# Editing a minibinder against an N-acetyltransferase

The target, an N-acetyltransferase from Deinococcaceae: MSELHPVLTGEKVILARLRREDIPELARRFANLELTTYLGAYGGAFSLQDEEAYFESIAKSSAEGVTFGIYERESGSLIGGTDLRSIHHRHGTAELGISIHNPEYWGGGYGSEATGLLVEYGMFFLGLHNIQLNVFSYNVRGIRAYEKVGFREIGRRRGAVRLGAERFDTVMMDITADEVDTSRMRALVKLLE

The starting binder, 63 residues long: GLLLLASAILSMEKAIAKSPESGKKLAEKIINADDDNPVSSPSDQEANFRIIQMAKAKLKELS

Predicted complex (target, then binder):
């Protein structure tokens, strides 16, 4: 078993480069589903090969992004992923992506901590000034999670999302470097001297 | 999207198979998740919406 090589360590999560051995485990979970027809009804047709290709693309950093696995600190289990993408180095801007894939870790602060760590990383180590994201308006609690990290709503594309018979807005949110406390990252750098 | 949806379906079925109480607890967690379940991509946000609707239906069945 290879060791995690943490990039950022929080109280509940570790952001680390995705370990290669974690990818086959996720693919095996899909291959063992007894409900492939049920899954097809929700998401249309898909194949294990499509999922493996998706996982391989996540494992590689894009030329314009930084991608980390989210690992639960005590168990070392991979519970999700996060990234900074569309990085514009001259302007100091990026888009934040996050998802917790394991429902056991929903609602426990794991996603919010991972988001906060990635924002601190982007502002401190990448020199970003502005990080943005989009969230569908139905997800009020997700919006509140981002607000707790320090994101602010800057606008909405009204009715831009249809889910079933309902329409929702795309809520645009951002955070700027002057709103982010990076003292944790500065302390970390001193420890590594 | 599909990874998030599949993971939630599997977790829900595993919890129900363990016991009705375990299934109810997970469904309640999904429905009543606090502000710590952020998702970002359009496909993941659609999957998350569907997962919440599934959990509501399952909770009703188990109550």
């Amino acid at each position: 078993m290879s060791e995690l090589h943490p990039v950022l360590t929080g109280e509940k999560v570790i952001l680390a480069r995705l370990r290669r051995e974690d990818i086959p485990e996720l693919a095996r979970r899909f291959a063992n589903l007894e409900l492939t027809t049920y899954l097809g009804a929700y998401g249309g047709a898909f194949s294990l090969q499509d999922e493996e290709a998706y996982f391989e693309s996540i494992a590689k950093s894009s030329a314009e992004g930084v991608t980390f696995g989210i690992y639960e600190r005590e168990s070392g289990s991979l519970i999700g992923g996060t990234d900074l993408r569309s990085i514009h180095h001259r302007h100091g801007t990026a888009e934040l992506g996050i998802s917790i894939h394991n429902p056991e870790y929903w609602g426990g602060g794991y996603g919010s901590e991972a988001t906060g760590l990635l924002v601190e990383y982007g502002m401190f180590f990448l020199g970003l000034h502005n990080i943005q994201l989009n969230v569908f308006s139905y997800n009020v609690r997700g919006i509140r999670a981002y607000e707790k990290v320090g994101f602010r709503e800057i606008g909405r594309r009204r009715g831009a999302v249809r889910l079933g018979a309902e329409r929702f807005d795309t809520v645009m949110m951002d955070i700027t470097a002057d709103e982010v406390d990076t003292s944790r990252m500065r302390a970390l750098v001193k420890l590594l001297e | 999207g599909l990874l998030l949806l599949a993971s939630a379906i599997l977790s829900m079925e595993k919890a129900i198979a363990k016991s009705p109480e375990s299934g109810k607890k997970l469904a309640e967690k999904i429905i009543n998740a606090d502000d710590d379940n952020p998702v970002s991509s359009p496909s993941d946000q659609e999957a998350n919406f569907r997962i919440i609707q599934m959990a509501k239906a399952k909770l009703k069945e188990l109550s």

The binder's first helix lies against target Phe30, Tyr42 and His101. The loop after its second helix passes target Trp106 and Ser112 and pairs with the strand at Ile98, while its third helix meets target Phe136, Tyr138 and Leu163. All structures and binding effects here are predicted, and none are measured.

Each trial edits the reference, the best binder so far, and is compared with it.

## p.Leu2Ala/p.Asn32Lys

Is p.Leu2Ala/p.Asn32Lys positive, negative, or null for predicted affinity? Null, most likely, so the reference stands. Shortening first-helix Leu2 removes its packing against target Phe46, and binder Leu5 leaves target Tyr42. Second-helix position 32 only grazes target Arg141 either way. The lost contacts seem dispensable here.

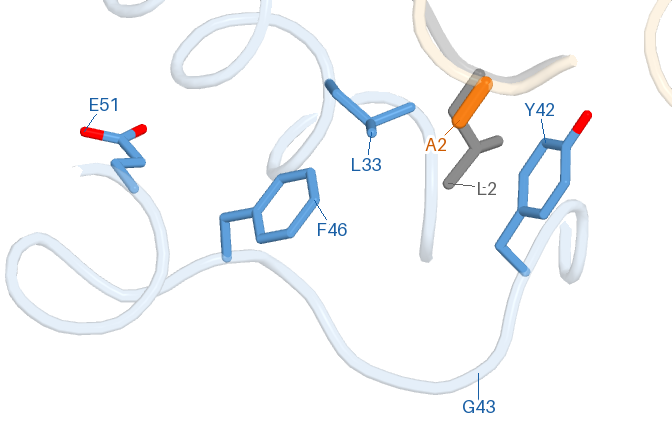
The p.Leu2Ala edit near target Tyr42 and Phe46, with the old side chain gray, the new one orange and target residues blue. These views use one predicted model apiece and draw its polar contacts as dashes; a bond that most other predictions lack is treated as absent in the text.

## p.Asp36Tyr

Does p.Asp36Tyr give the target a stronger partner than the reference? Yes, a stronger one is predicted, and it becomes the reference. The loop aspartate hydrogen-bonds to target Gly109 and Ser112. Tyrosine instead packs against target Trp106 and Arg141, whose flat groups plausibly suit an aromatic ring. Meanwhile, binder Asp35 takes over bonding to target Ser112, and the backbone of binder Ile30 bonds to target Arg141.

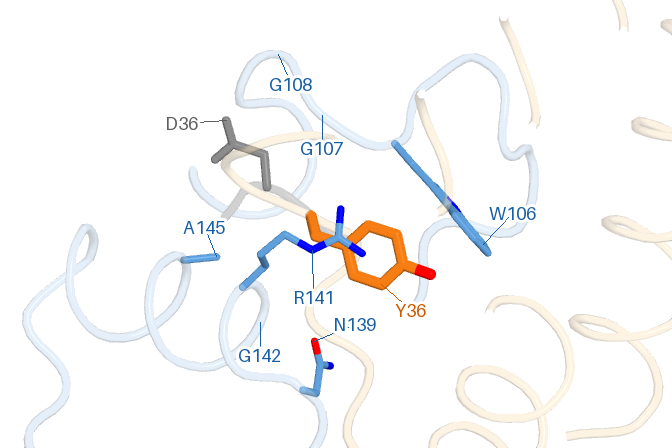
The p.Asp36Tyr edit with target Trp106, Gly107 and Arg141.

## p.Pro38Leu/p.Phe49Ile

Is it true that p.Pro38Leu/p.Phe49Ile would leave binding unaffected? No, predicted binding drops sharply. In the reference, loop Pro38 nestles against target Ile98, Gly111, Ala145 and Tyr146, and third-helix Phe49 against target Tyr138, Leu163 and Phe168. The edited binder cannot be placed reliably, so its contacts are unknown. Losing proline's rigidity, the aromatic ring, or both could be responsible.

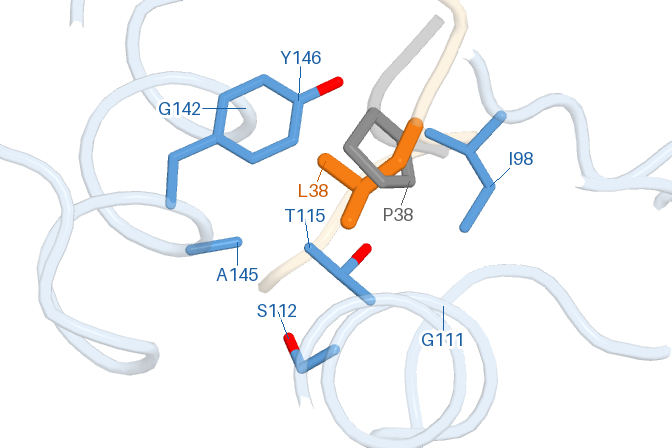
The p.Pro38Leu edit with target Ile98, Ala145 and Tyr146.

## p.Asp34Gln/p.Asn37Leu

What is the binding outcome of p.Asp34Gln/p.Asn37Leu? A predicted reduction. In the binder's loop, Asp34 brushes target Gly107 and Gly108, while Asn37 bonds to the backbone of target Ile100 and packs against Trp106. Neither replacement holds a steady contact, and binder Asp35 loses its bond to target Ser112. The loop seems to sit less well, though either edit could be the cause.

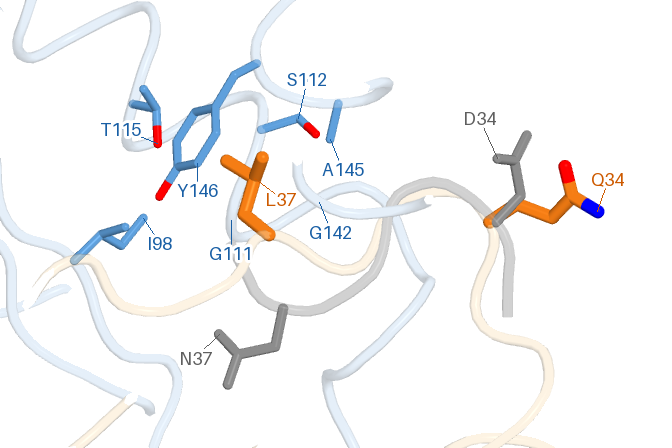
The p.Asp34Gln/p.Asn37Leu edits, with target Gly111, Ser112 and Tyr146.

## p.Leu10Ala/p.Ile51Val

Would you rate p.Leu10Ala/p.Ile51Val as positive, negative, or null for affinity? Null, by prediction. Trimming first-helix Leu10 gives up packing against target Arg29, while third-helix Val51 still reaches target Trp106 as isoleucine does. The smaller hydrophobic side chain appears sufficient there, and the reference stays.

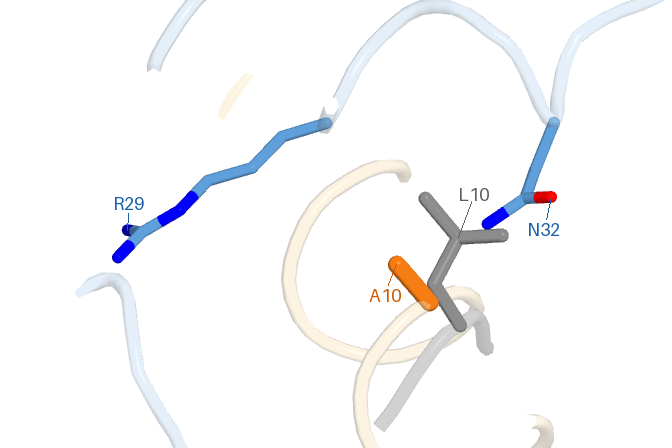
The p.Leu10Ala edit with target Arg29 and Asn32.

## p.Tyr36Asp/p.Asn37Asp

Could you check whether p.Tyr36Asp/p.Asn37Asp makes a stronger partner? The prediction is a weaker one. Binder Asp36 bonds to the target backbone at Gly111 and Ser112 but forfeits tyrosine's packing against Trp106 and Arg141. Binder Asp37 loses asparagine's bond to target Ile100 and only skims Asn139, Gly142 and Ala145. Undoing the earlier tyrosine gain probably contributes, and adjacent negative charges may add to the cost.

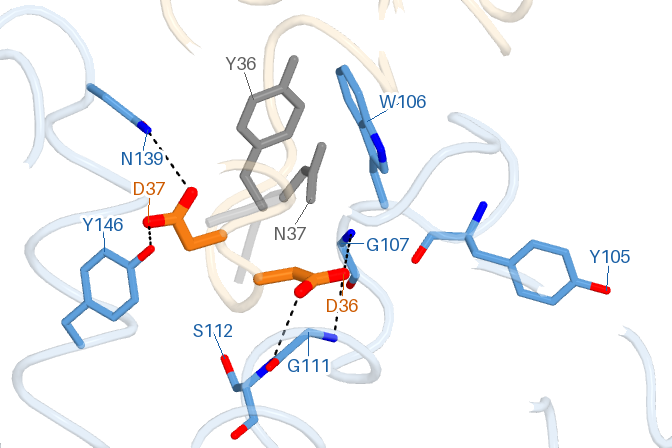
The p.Tyr36Asp/p.Asn37Asp edits with target Trp106, Gly111 and Ser112.

## p.Phe49Ala

Would p.Phe49Ala leave binding as it is? No, binding is expected to drop. On the third helix, alanine still touches target Tyr138 and Leu163 but loses Phe168 and the backbone bond to Tyr138. Binder Glu46 and Asn48 also lose their holds on target Leu163 and Tyr138, respectively. The large ring probably fills this hydrophobic patch and steadies its neighbors.

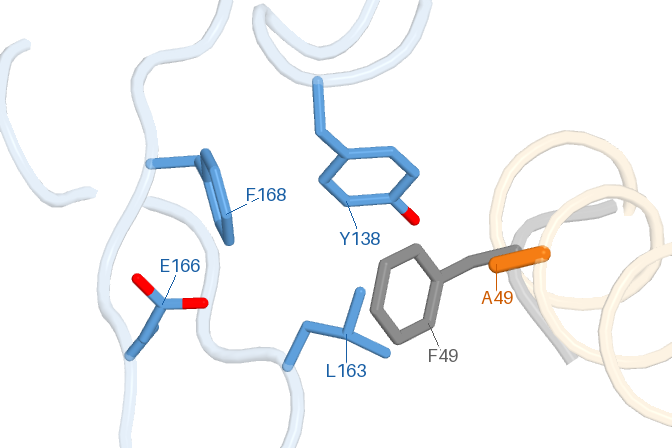
The p.Phe49Ala edit with target Tyr138, Leu163 and Phe168.

## p.Ala8Val/p.Ile31Gln

What does p.Ala8Val/p.Ile31Gln do to binding? It brings a predicted reduction. First-helix Ala8 barely reaches target Pro103, whereas valine packs against both Pro103 and Trp106. On the second helix, however, positions 30 and 31 lose their backbone bonds to target Arg141. Valine might crowd the interface, or glutamine might unsettle the helix end; this trial cannot separate them.

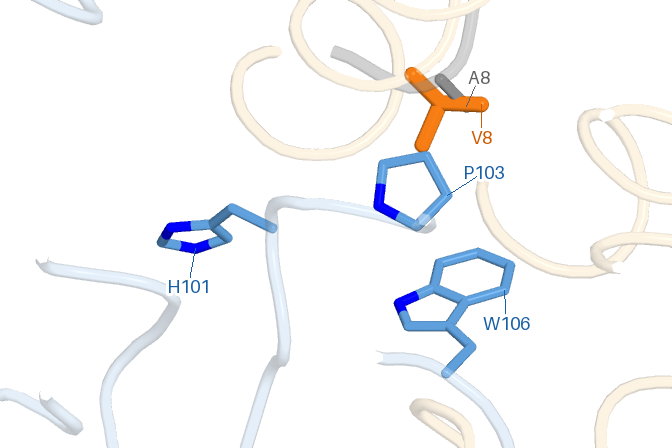
The p.Ala8Val edit with target His101, Pro103 and Trp106.

## p.Leu10Thr

Is p.Leu10Thr positive, negative, or null for affinity? Most likely null in the prediction, leaving the reference in place. Like alanine, the small polar threonine loses leucine's contact with target Arg29. Both results suggest that this first-helix contact adds little.

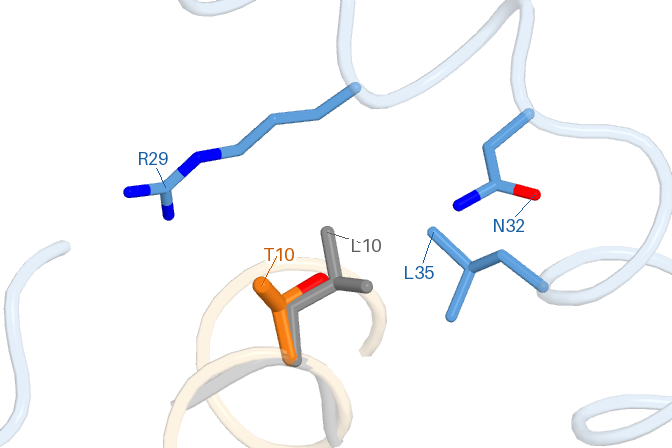
The p.Leu10Thr edit with target Arg29, Asn32 and Leu35.

## p.Leu2Ile/p.Ser40Thr

Does the target gain a stronger partner from p.Leu2Ile/p.Ser40Thr? No, an equivalent one is predicted, and the reference holds. First-helix position 2 keeps target Leu39 and trades Phe30 for Phe46 and Glu51. Loop Thr40 retains serine's packing against target Gly97 and its bonds to the Ile98 backbone, plausibly because both residues carry a hydroxyl.

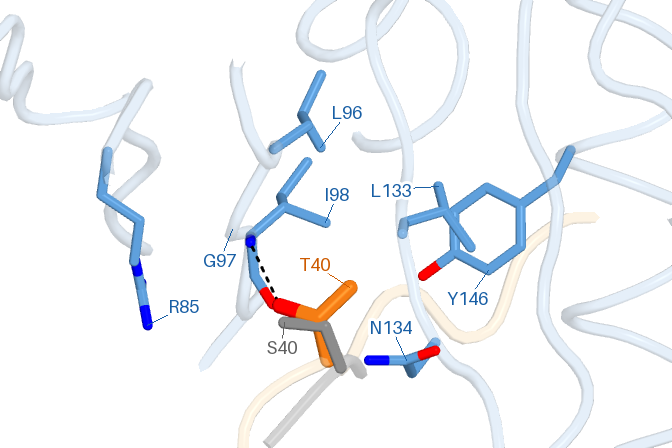
The p.Ser40Thr edit with target Leu96, Gly97 and Ile98.

## p.Ala6Phe/p.Ser41Glu

Is it true that binding is unaffected by p.Ala6Phe/p.Ser41Glu? No, modelled binding falls. First-helix Ala6 only grazes target Arg29 and Phe30, while phenylalanine packs against Leu39 and Tyr42. Binder position 41, previously without a steady contact, forms a salt bridge with target Arg85. Binder Ser40 loses target Gly97 but bonds to Leu96. These mostly added contacts do not explain the decline.

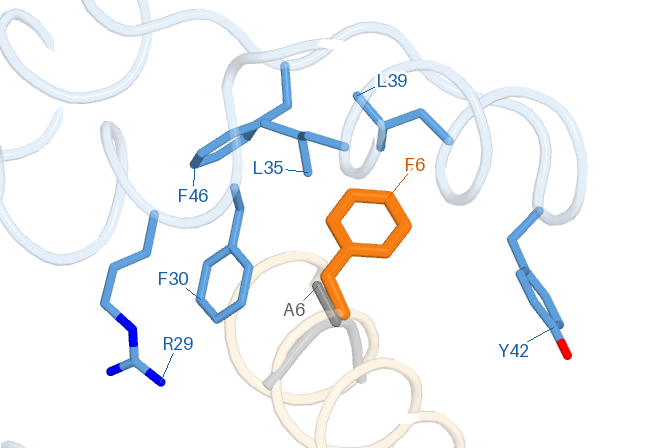
The p.Ala6Phe edit with target Phe30, Leu39 and Tyr42.

## p.Asp35His

What is the outcome of p.Asp35His for binding? A reduction is predicted. Loop Asp35 hydrogen-bonds to target Gly109 and Ser112 and forms a salt bridge with Lys148. Histidine loses these, keeping only the backbone pairing with target Gly107, and binder Pro38 and Ser40 lose some packing. A compact, negatively charged hydrogen-bond acceptor seems to suit this spot at the start of a target helix.

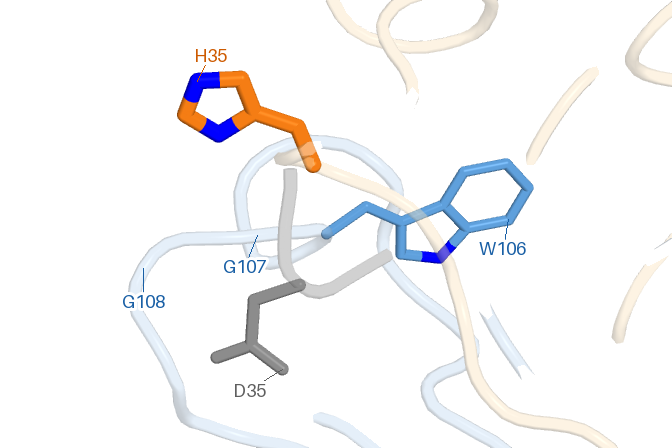
The p.Asp35His edit with target Trp106, Gly107 and Gly108, the old binder overlaid on the new pose.

## p.Leu3Trp/p.Asn37Leu

How would you rate p.Leu3Trp/p.Asn37Leu for affinity: positive, negative, or null? Positive, by prediction, making this the reference. First-helix position 3 keeps target Phe30 and exchanges Phe55 and His101 for Phe46 and Glu51, putting a broad ring on a largely aromatic surface. Loop position 37 leaves target Ile100 and Trp106 to pack against Gly111, Ser112, Gly142, Ala145 and Tyr146. Binder Pro38 now pairs with the backbone of target Ile100, and binder Ser7 bonds to target His101.

Leu37 has no steady contact when paired with Gln34, so its fit apparently depends on the rest of the binder. Neither edit can take sole credit.

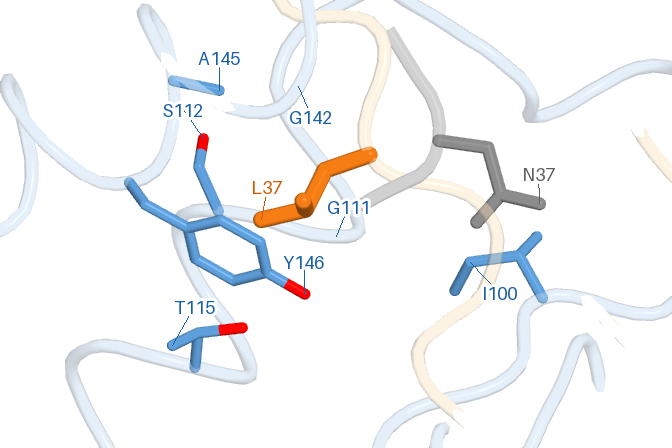
The p.Asn37Leu edit with target Gly111, Ala145 and Tyr146.

## p.Leu5Glu/p.Ser22Glu

Could you check whether p.Leu5Glu/p.Ser22Glu yields a stronger partner than the reference? Yes, it is computed to be stronger and takes over as the reference. First-helix position 5 goes from no steady contact to brushing target Tyr42, and second-helix position 22 has none before or after. Binder Leu2 and Ser40 regain packing against target Leu39 and Gly97, respectively. The glutamates' own contacts do not explain the gain, which may be indirect.

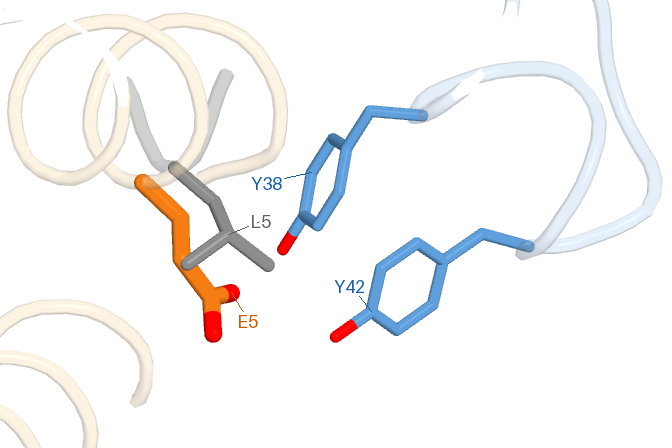
The p.Leu5Glu edit with target Tyr38 and Tyr42.

## p.Pro42Asp

Would p.Pro42Asp leave binding unaffected? Yes, predicted binding is essentially unchanged, so the reference remains. At the start of the third helix, aspartate packs against target Phe136, which proline only skims. Binder Leu4 gains target His101 while binder Leu2 loses target Leu39. Both proline and aspartate commonly suit helix starts, which may explain the tolerance.

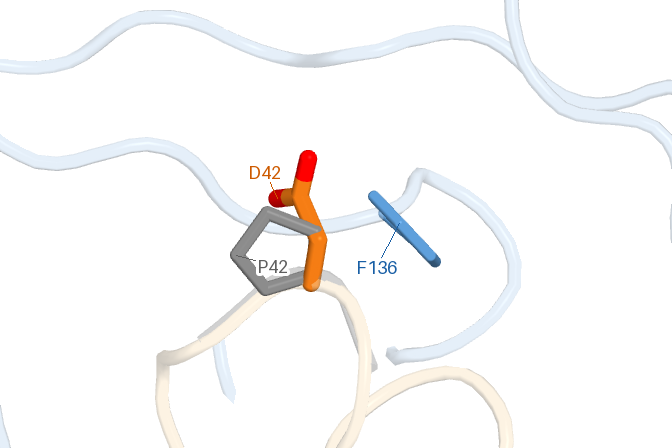
The p.Pro42Asp edit with target Phe136.

## p.Ser7Tyr/p.Pro42Asp

What is the binding outcome of p.Ser7Tyr/p.Pro42Asp? A large predicted reduction. Binder Asp42 again packs against target Phe136 and is neutral alone, which implicates the tyrosine. First-helix Ser7 bonds to the backbone of target His101, whereas tyrosine lies against Arg29 and Phe30. Binder Leu2, Leu4 and Leu26 lose target Leu39, Trp106 and Pro103, respectively, suggesting that the bulky ring displaces the helices.

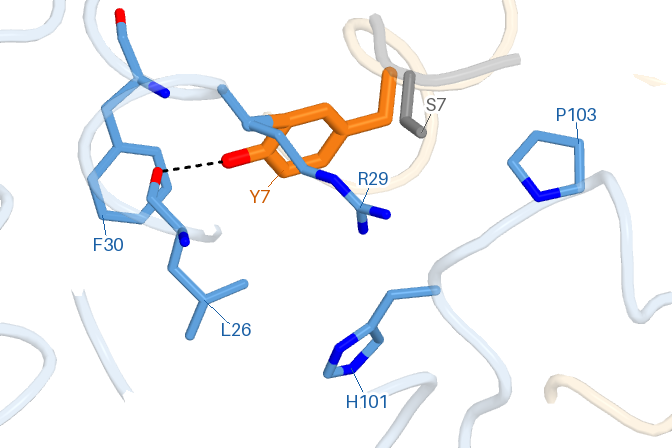
The p.Ser7Tyr edit with target Arg29, Phe30 and His101.

## The resulting design

The best design carries p.Leu3Trp/p.Leu5Glu/p.Ser22Glu/p.Asp36Tyr/p.Asn37Leu. It is predicted to bind far better than the starting binder, with a confidently modelled interface.

Its sequence: GLWLEASAILSMEKAIAKSPEEGKKLAEKIINADDYLPVSSPSDQEANFRIIQMAKAKLKELS

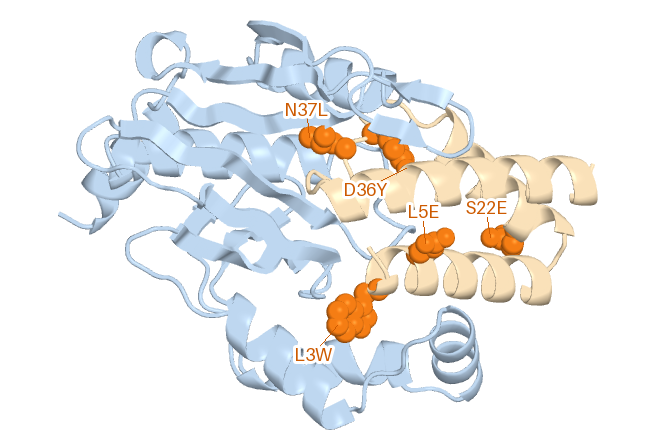
The final complex, with the target pale blue, the binder pale orange and side chains that differ from the start as orange spheres.

## What this target wants

In the binder's loop, the predictions favor aspartate at 35 for target Ser112, tyrosine at 36 against target Trp106 and Arg141, and serine or threonine at 40 beside target Ile98. Proline at 38 is prudent to keep, though it is never changed alone.

On the helices, they favor phenylalanine at 49 against target Tyr138, Leu163 and Phe168, and small, polar serine at 7 near target His101. Binder Gln45 also bonds to the backbone of target Asn134 and Phe136, but its importance is untested. Tryptophan at 3 with leucine at 37 is favored as a pair, as are glutamates at 5 and 22. Binder positions 2, 10, 32, 42 and 51 tolerate the substitutions tried.

The predictions argue against a bulky ring at 7, histidine at 35, a return to aspartate at 36 and a small side chain at 49. They also warn against judging an edit by its new contacts alone, since added packing or a salt bridge can accompany weaker predicted binding.